# A nanobody against an OmpR/PhoB-type domain

The target is a bacterial OmpR/PhoB-type domain-containing protein.

Target sequence: MTKQEIKLLKYFVENEGRVIPRSELLEKIWGLPGHINTRAPDQFIRRLRKTFEPDPAQPKYFLTIRDAGYRFVSDTETS

Starting nanobody, numbered sequentially along the chain: QVQLVESGGGLVQAGGSLRLSCAASGSTFDDLNMGWYRQAPGKQRDFLAVIPDDDDPIYADSVKGRFTISRDNAKNTAYLQMNSLKVEDTAVYYCAAIGLYYDGDKYWGQGTQVTVSS

The predicted pose of the binder on its target:
Amino acid sequence: MTKQEIKLLKYFVENEGRVIPRSELLEKIWGLPGHINTRAPDQFIRRLRKTFEPDPAQPKYFLTIRDAGYRFVSDTETS
Amino acid sequence: QVQLVESGGGLVQAGGSLRLSCAASGSTFDDLNMGWYRQAPGKQRDFLAVIPDDDDPIYADSVKGRFTISRDNAKNTAYLQMNSLKVEDTAVYYCAAIGLYYDGDKYWGQGTQVTVSS
Repeated sequence: MTKQEIKLLKYFVENEGRVIPRSELLEKIWGLPGHINTRAPDQFIRRLRKTFEPDPAQPKYFLTIRDAGYRFVSDTETS
Repeated sequence: QVQLVESGGGLVQAGGSLRLSCAASGSTFDDLNMGWYRQAPGKQRDFLAVIPDDDDPIYADSVKGRFTISRDNAKNTAYLQMNSLKVEDTAVYYCAAIGLYYDGDKYWGQGTQVTVSS
């Protein structure tokens, strides 16, 4: 994993359960203005899914929350 | 504390090229995401590019394919190669540095003027 991917993973783990907007990820992880038109957060989520999801096409840990952002949950805390 | 010094700005004809440099000091360069922004008179500062230490760069759509960000960690320096310059690229160009940690400070250089004449 790259330093940037590790930074993203740490941020999600430290914010488990919270929906994190794309704009927040851009600002915190890349230091970009939150409104920049880039697919970088989405591409990095795809990389995390390829690494950690049993089936990246049906993610259980790194969830897309439509129109809101992304959310990390662990298996041990699902109910 | 990070200190950033830009250089390489100047006057260039449309269609020409310039290479900007940003020398960084005061922190471990490998821990910095390096970026370039620009600000035209009367406008807000616009993002151009950012390059993490060990990952692919990100570009604004307006400069993708024309501008290339790079870094030389041995020299603590980031670069912006600007090709196919247009009059609308005229601005003050700023280097930025952002720490690897998500609560790290953002640092700016003094800016270097780029003027593109038709």

Every structure and outcome here reflects a computer model's view of the interface, and none was measured in a laboratory.

## The CDR loops around target Lys3 and Lys7

Changing binder Asp30 to Ile in CDR1 and Leu100 to Arg in CDR3 was predicted to be roughly neutral for binding. Both original residues had met target Lys3, Asp30 through a backbone hydrogen bond and Leu100 by packing. The mutant could not be placed reliably, so its contacts offered no explanation. The starting design remained the current lead.

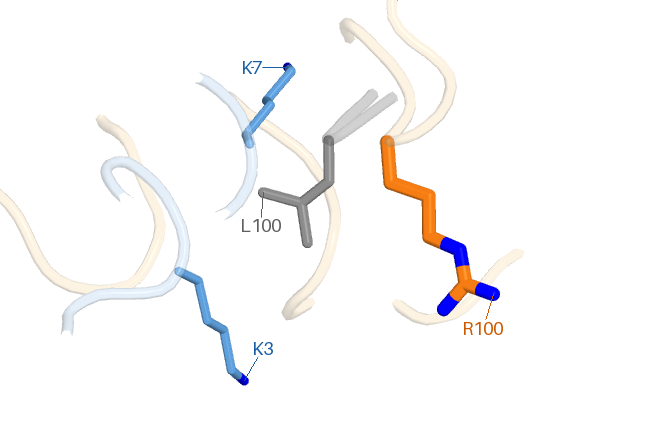
Leu100 to Arg near target Lys3 and Lys7, with the old side chain gray, the new one orange and target residues blue. Only one of the repeated predictions is pictured each time, with dashes for its possible hydrogen bonds; the text goes by what most predictions agree on, which may be fewer bonds.

With Asp54 to Arg in CDR2 and Ile98 to Asp in CDR3, the complex was expected to be about as stable as before. Asp98 traded packing on target Gly31 for a salt bridge to target Lys7, and binder Asp31 paired with target Lys3. However, Arg54 lost its predecessor's hold on target Thr2 and Lys3, and binder Asp53 lost its salt bridge to that lysine. Gains and losses may have cancelled, and neither edit was kept.

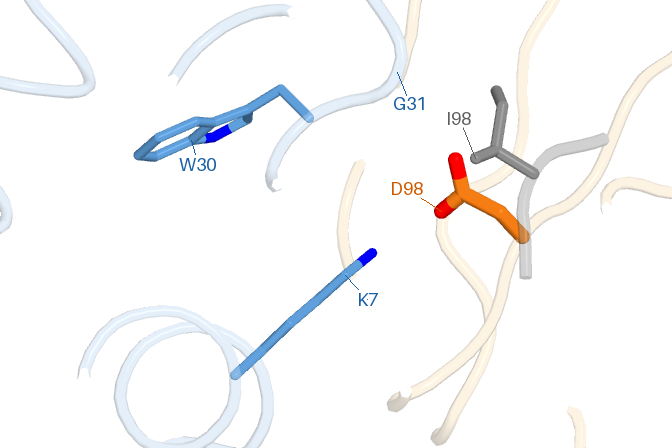
Ile98 to Asp, with target Lys7, Trp30 and Gly31.

Asn33 to Tyr in CDR1 with Gly99 to Glu in CDR3 seemed unfavorable to binding in the model, and both were dropped. Asn33 had hydrogen-bonded to target Gln4, and the Gly99 backbone to target Lys7. The larger side chains may have fitted poorly, but no dependable pose emerged to show this.

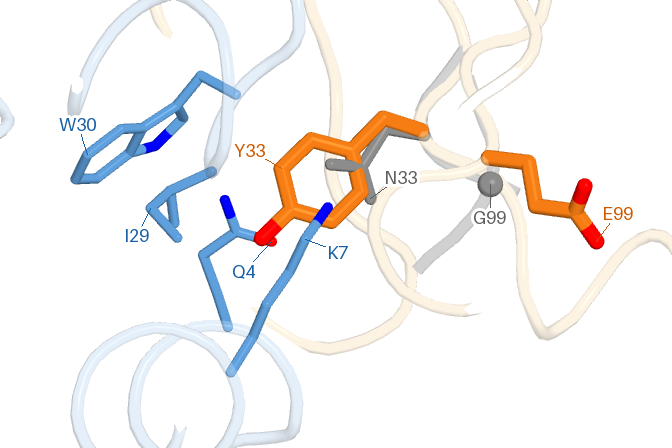
Asn33 to Tyr and Gly99 to Glu, laid onto the earlier design's pose, with target Gln4, Lys7, Ile29 and Trp30.

Predicted affinity was maintained following Tyr102 to Lys in CDR3. The tyrosine had rested against target Tyr11, Glu14 and Lys28 and hydrogen-bonded to Glu14, whereas the lysine found no lasting partner. That patch apparently contributed little. The current lead kept its tyrosine.

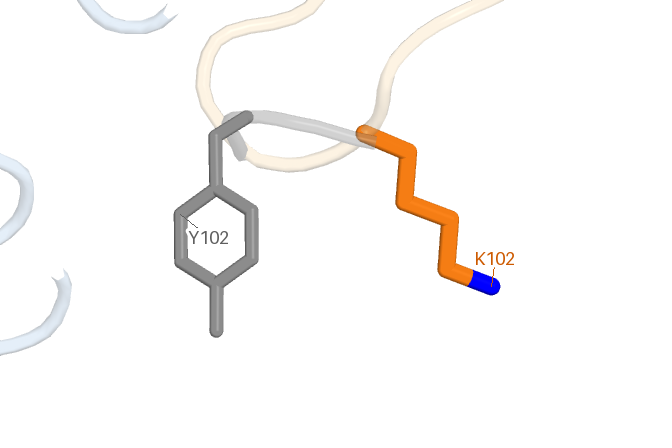
Tyr102 to Lys, with the old binder laid onto the new pose and no target residue close enough to draw.

## CDR2 between target Gln4 and Phe44

In silico, Asp56 to Tyr raised affinity greatly, and this mutant became the current lead. The aspartate had only grazed target Arg47. The tyrosine packed against target Phe44 and hydrogen-bonded to target Gln43, while binder Ile58 gained contact with target Thr38. Tyrosine probably suited this helix because its ring can cover a hydrophobic surface while its hydroxyl meets a polar neighbor.

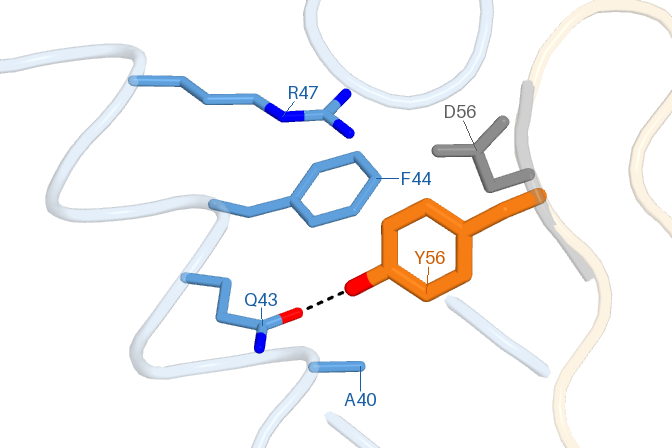
Asp56 to Tyr, with target Ala40, Gln43, Phe44 and Arg47.

Tyr56 to Val was predicted to be highly detrimental relative to the current lead and was discarded. Valine lost both target Phe44 and Gln43 and merely brushed target Arg47, much as aspartate had. Hydrophobicity alone therefore seemed insufficient at a position that needed reach.

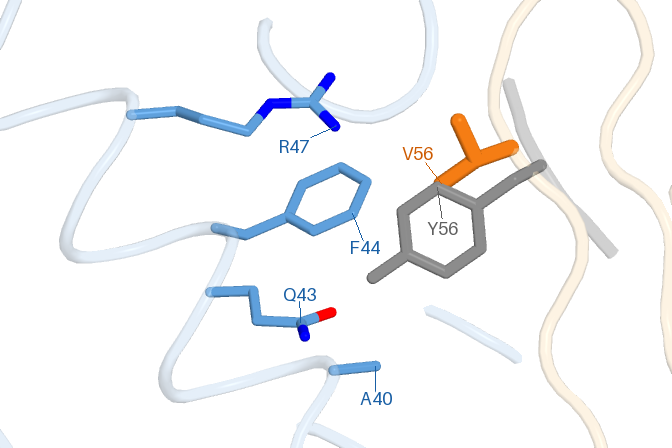
Tyr56 to Val, with target Ala40, Gln43, Phe44 and Arg47.

Once the binder acquired Val50 to Trp and Pro52 to Tyr, the modelled complex was far less stable. Val50 had lain lightly against target Trp30 and Leu32, and Pro52 had packed on target Gln4. Two large rings may have overfilled this space, although the mutant's placement was too uncertain to confirm it. Neither edit was retained.

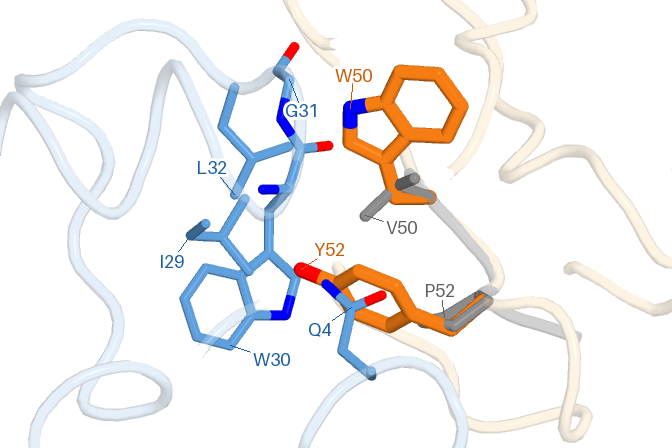
Val50 to Trp and Pro52 to Tyr, laid onto the earlier design's pose, with target Gln4 and Ile29 through Leu32.

## The target's N-terminal helix and neighboring surfaces

Asp31 to Tyr in CDR1 with Ile98 to Leu in CDR3 appeared favorable to binding in the prediction, and both entered the current lead. Position 31 shifted from a glancing contact with target Lys3 to one with target Lys7, and Leu98 packed on target Gly31 as isoleucine had. Binder Asp30 gained a salt bridge to target Lys3, while binder Gly99 lost its hydrogen bond to target Lys7. These modest changes did not clearly explain the gain.

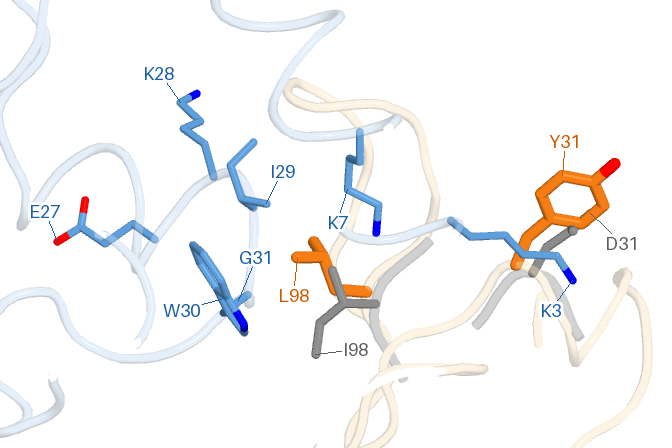
Asp31 to Tyr and Ile98 to Leu, with target Lys3, Lys7 and Glu27 through Gly31.

Computed affinity decreased following Asp53 to Glu and Asp55 to Pro in CDR2, so the current lead stood. Glu53 exchanged a salt bridge with target Lys3 for a hydrogen bond to its backbone. Asp55 had hydrogen-bonded to target Thr2, packed on target Gln4 and Phe44, and paired with target Arg47, and proline kept none of this. Losing ion pairs on both sides of the loop plausibly contributed.

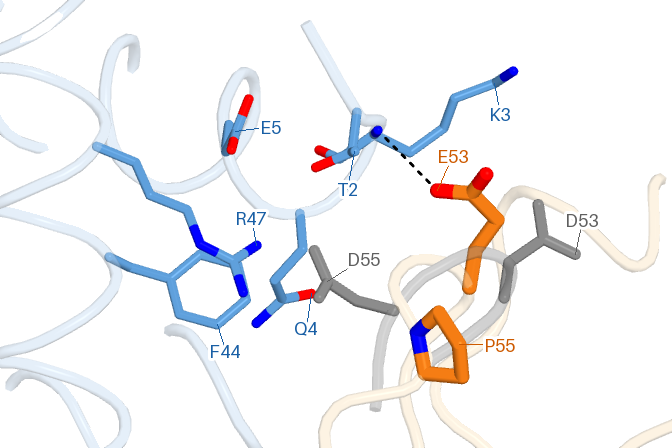
Asp53 to Glu and Asp55 to Pro, with target Thr2 through Glu5, Phe44 and Arg47.

In silico, Asp30 to Val with Tyr56 to His lowered affinity sharply, and the pair was set aside. The edits removed the carboxylate paired with target Lys3 and the tyrosine that now lay across target Ala40 and Phe44 and bonded to Gln43. Histidine's smaller, more polar ring may have been a poor substitute, but no trustworthy pose emerged and either edit could have been responsible.

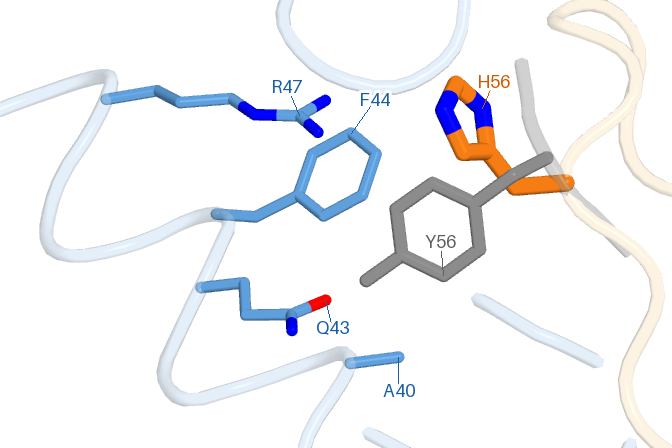
Tyr56 to His, with target Ala40, Gln43, Phe44 and Arg47.

Asp54 to Glu with Asp55 to Gln was predicted to be very detrimental, and neither was adopted. The aspartates had engaged the target from Thr2 and Lys3 across to Phe44 and Arg47, but neither replacement held a steady contact. Binder Asp30 and Asp53 also lost their salt bridges to target Lys3. Even chemically similar edits, adding length and removing one charge, apparently unseated this loop.

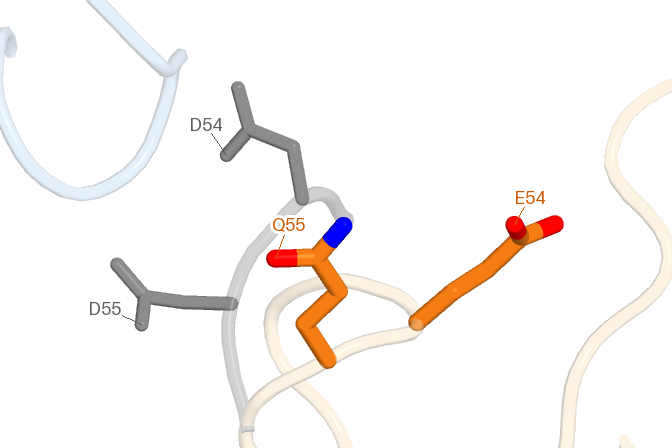
Asp54 to Glu and Asp55 to Gln, with the old binder laid onto the new pose and no target residue close enough to draw.

With Asp53 to Gln and Tyr56 to Val, the complex was expected to be much less stable, leaving the current lead unchanged. Gln53 still packed on target Lys3, with a hydrogen bond replacing the salt bridge, while Val56 abandoned target Ala40, Gln43 and Phe44. Valine alone had already caused a large predicted loss, so this mutant said little about glutamine.

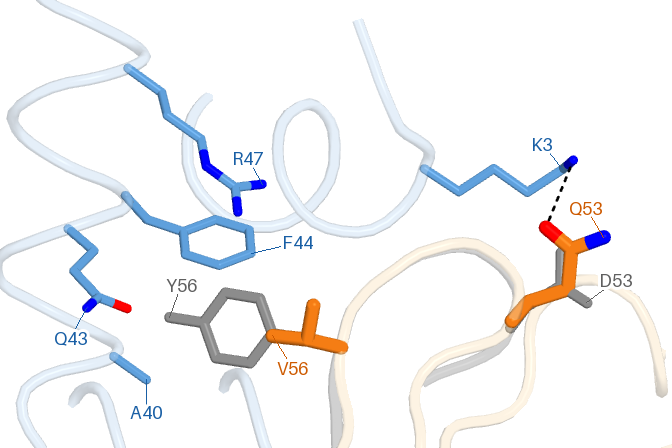
Asp53 to Gln and Tyr56 to Val, with target Lys3, Ala40, Gln43, Phe44 and Arg47.

Pro52 to Ser with Gly99 to Asp seemed favorable to binding in the model, and both were carried forward. Ser52 still packed on target Gln4, and Asp99 restored the backbone hydrogen bond to target Lys7. Binder Asp53 now bonded to the backbone of target Lys3 and Gln4, and binder Val50 packed on target Leu32, although the salt bridges from binder Asp30 and Asp53 to Lys3 disappeared. Serine may have let CDR2 settle differently, but the two edits were never separated.

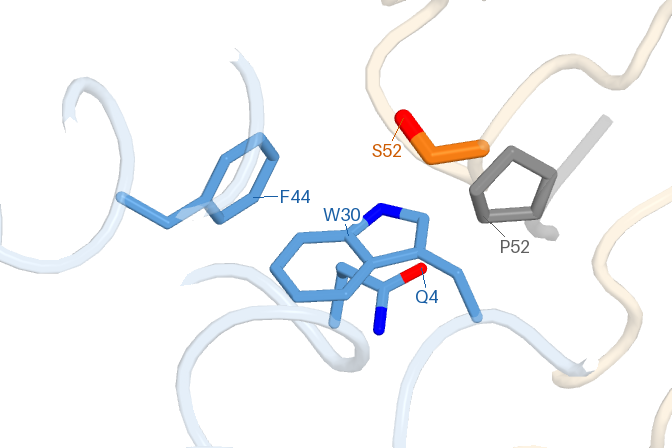
Pro52 to Ser, with target Gln4, Trp30 and Phe44.

## The target's Trp30 region and the rim around Lys3

Predicted affinity fell steeply following Ile58 to Phe in CDR2, and the edit was rejected. Isoleucine had nestled among target Trp30, Leu32, Thr38 and Ala40. A rigid ring was perhaps too bulky for this largely hydrophobic site, though the mutant had no reliable pose to check.

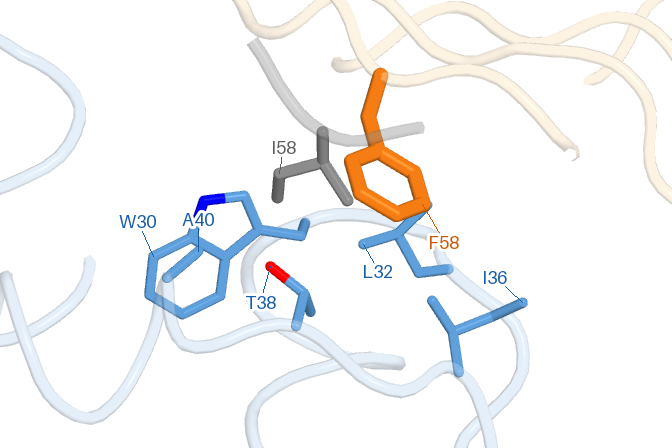
Ile58 to Phe, with target Trp30, Leu32, Ile36, Thr38 and Ala40.

In silico, Asp53 to Glu with Asp54 to Pro lowered affinity, so both aspartates stayed. Glu53 lost the hydrogen bonds to the backbone of target Lys3 and Gln4. Asp54 had by now formed a salt bridge with target Arg47, despite sitting near the like charge of target Glu5, whereas proline kept only the packing on target Thr2. The lost polar contacts probably outweighed any relief from repulsion.

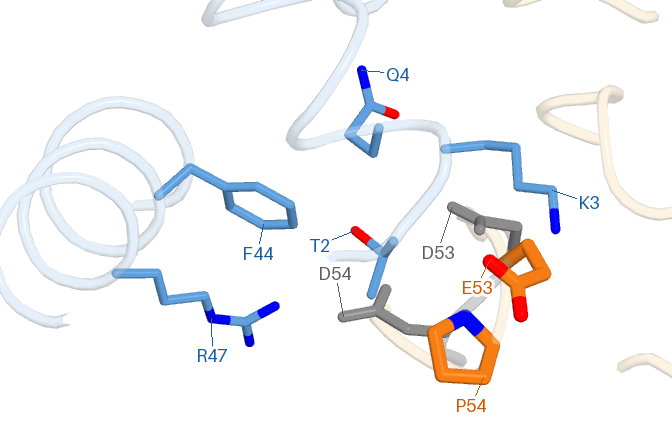
Asp53 to Glu and Asp54 to Pro, with target Thr2, Lys3, Gln4, Phe44 and Arg47.

Leu100 to Met was predicted to be strongly detrimental and was not kept. Methionine preserved leucine's packing on target Lys3 and Gln4 and also reached Lys7. Elsewhere, binder Asp99 lost its hydrogen bond to that lysine, and the framework residues Tyr37 and Phe47 let go of target Gly31 and Pro33, respectively. The extra local contact may have come at the cost of the wider fit.

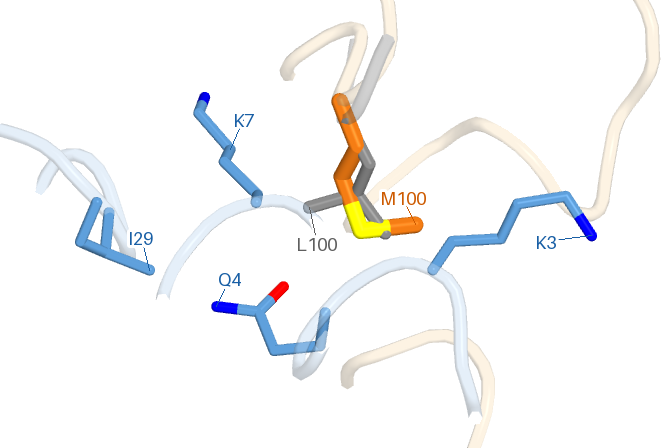
Leu100 to Met, with target Lys3, Gln4, Lys7 and Ile29.

With Asn33 to Gln, the modelled complex was more stable, and this mutant became the current lead. Asparagine had hydrogen-bonded to target Gln4, while glutamine packed on target Trp30 and bonded to its backbone. One extra methylene apparently let the amide reach a better partner, despite the loss of binder Phe47's packing on target Pro33 and binder Asp99's bond to target Lys7.

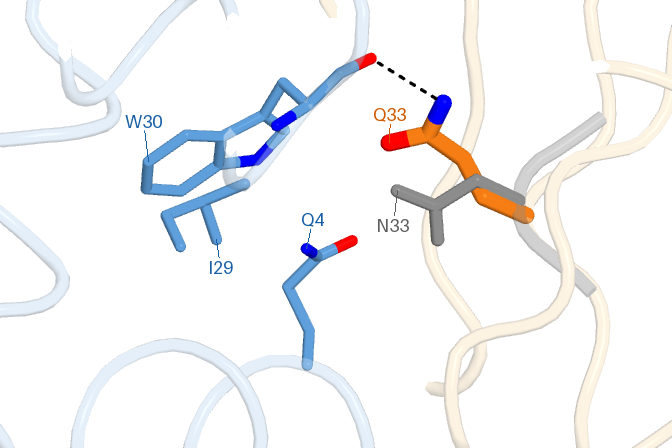
Asn33 to Gln, with target Gln4, Ile29 and Trp30.

Tyr31 to Asp seemed inconsequential for predicted binding, and tyrosine was retained. Both residues packed on target Lys3, and aspartate added a salt bridge without evident benefit, perhaps because water competes for that lysine. This reversal hinted that Leu98 had supplied the earlier paired gain, although the surrounding sequence had since changed.

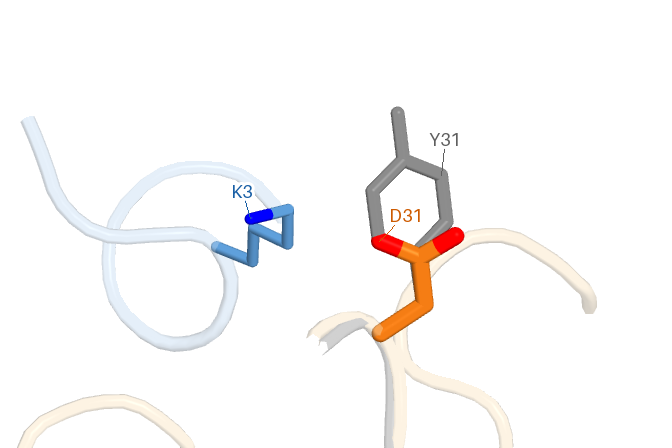
Tyr31 to Asp, with target Lys3.

Computed affinity decreased greatly following Leu100 to Phe, and leucine stayed. The ring packed on the same target residues, Lys3 and Gln4, but binder Leu98 lost its contact with target Trp30. The ring may have displaced CDR3, though that change hardly explained so large a drop.

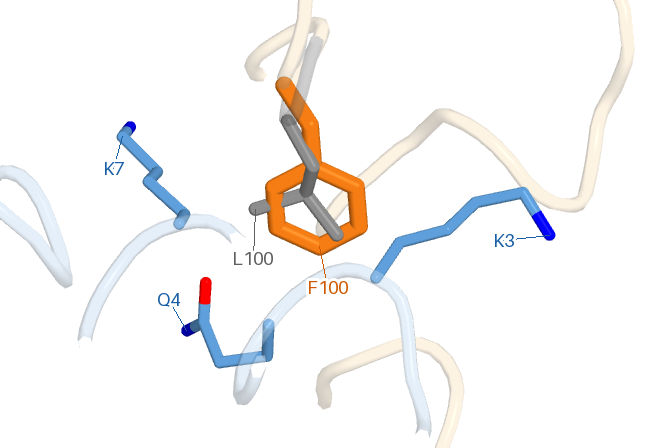
Leu100 to Phe, with target Lys3, Gln4 and Lys7.

## The assembled interface

The best design overall carried Asp31 to Tyr, Asn33 to Gln, Pro52 to Ser, Asp56 to Tyr, Ile98 to Leu and Gly99 to Asp. It was predicted to bind far better than the starting nanobody, with a confidently modelled interface.

Final sequence: QVQLVESGGGLVQAGGSLRLSCAASGSTFDYLQMGWYRQAPGKQRDFLAVISDDDYPIYADSVKGRFTISRDNAKNTAYLQMNSLKVEDTAVYYCAALDLYYDGDKYWGQGTQVTVSS

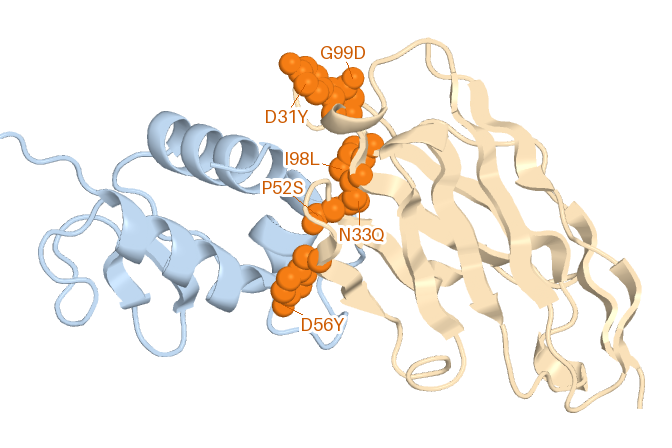
The whole final complex, with the target pale blue, the binder pale orange and side chains that differ from the start as orange spheres.

## What the predictions favored

The predictions favored a binder that covered the target's hydrophobic surface with closely fitted side chains. Tyr56 gave the clearest gain and lay across target Ala40 and Phe44, though its hydrogen bond to Gln43 did not persist. Ile58 fitted among target Trp30, Leu32, Thr38 and Ala40, flanked by binder Phe47 and Val50 on Leu32. Target Trp30 also took packing from binder Leu98 and a backbone hydrogen bond from the long amide side chain of binder Gln33.

At the target's N-terminal helix, the favored binder had a small Ser52 against Gln4, Leu100 against Lys3 and Gln4, and short acidic residues at positions 53 to 55. Asp53 bonded to the target backbone and Asp54 paired with target Arg47, although these aspartates were only ever edited alongside another residue. Binder positions 31 and 102 were more tolerant.

The predictions argued against shortening Tyr56, placing a ring at position 58, enlarging positions 50 and 52 together, putting methionine or phenylalanine at position 100, and introducing proline or longer side chains into the aspartate run. Added salt bridges to the target's lysines were no dependable route to higher predicted affinity, and the fit of the side chains appeared to matter more.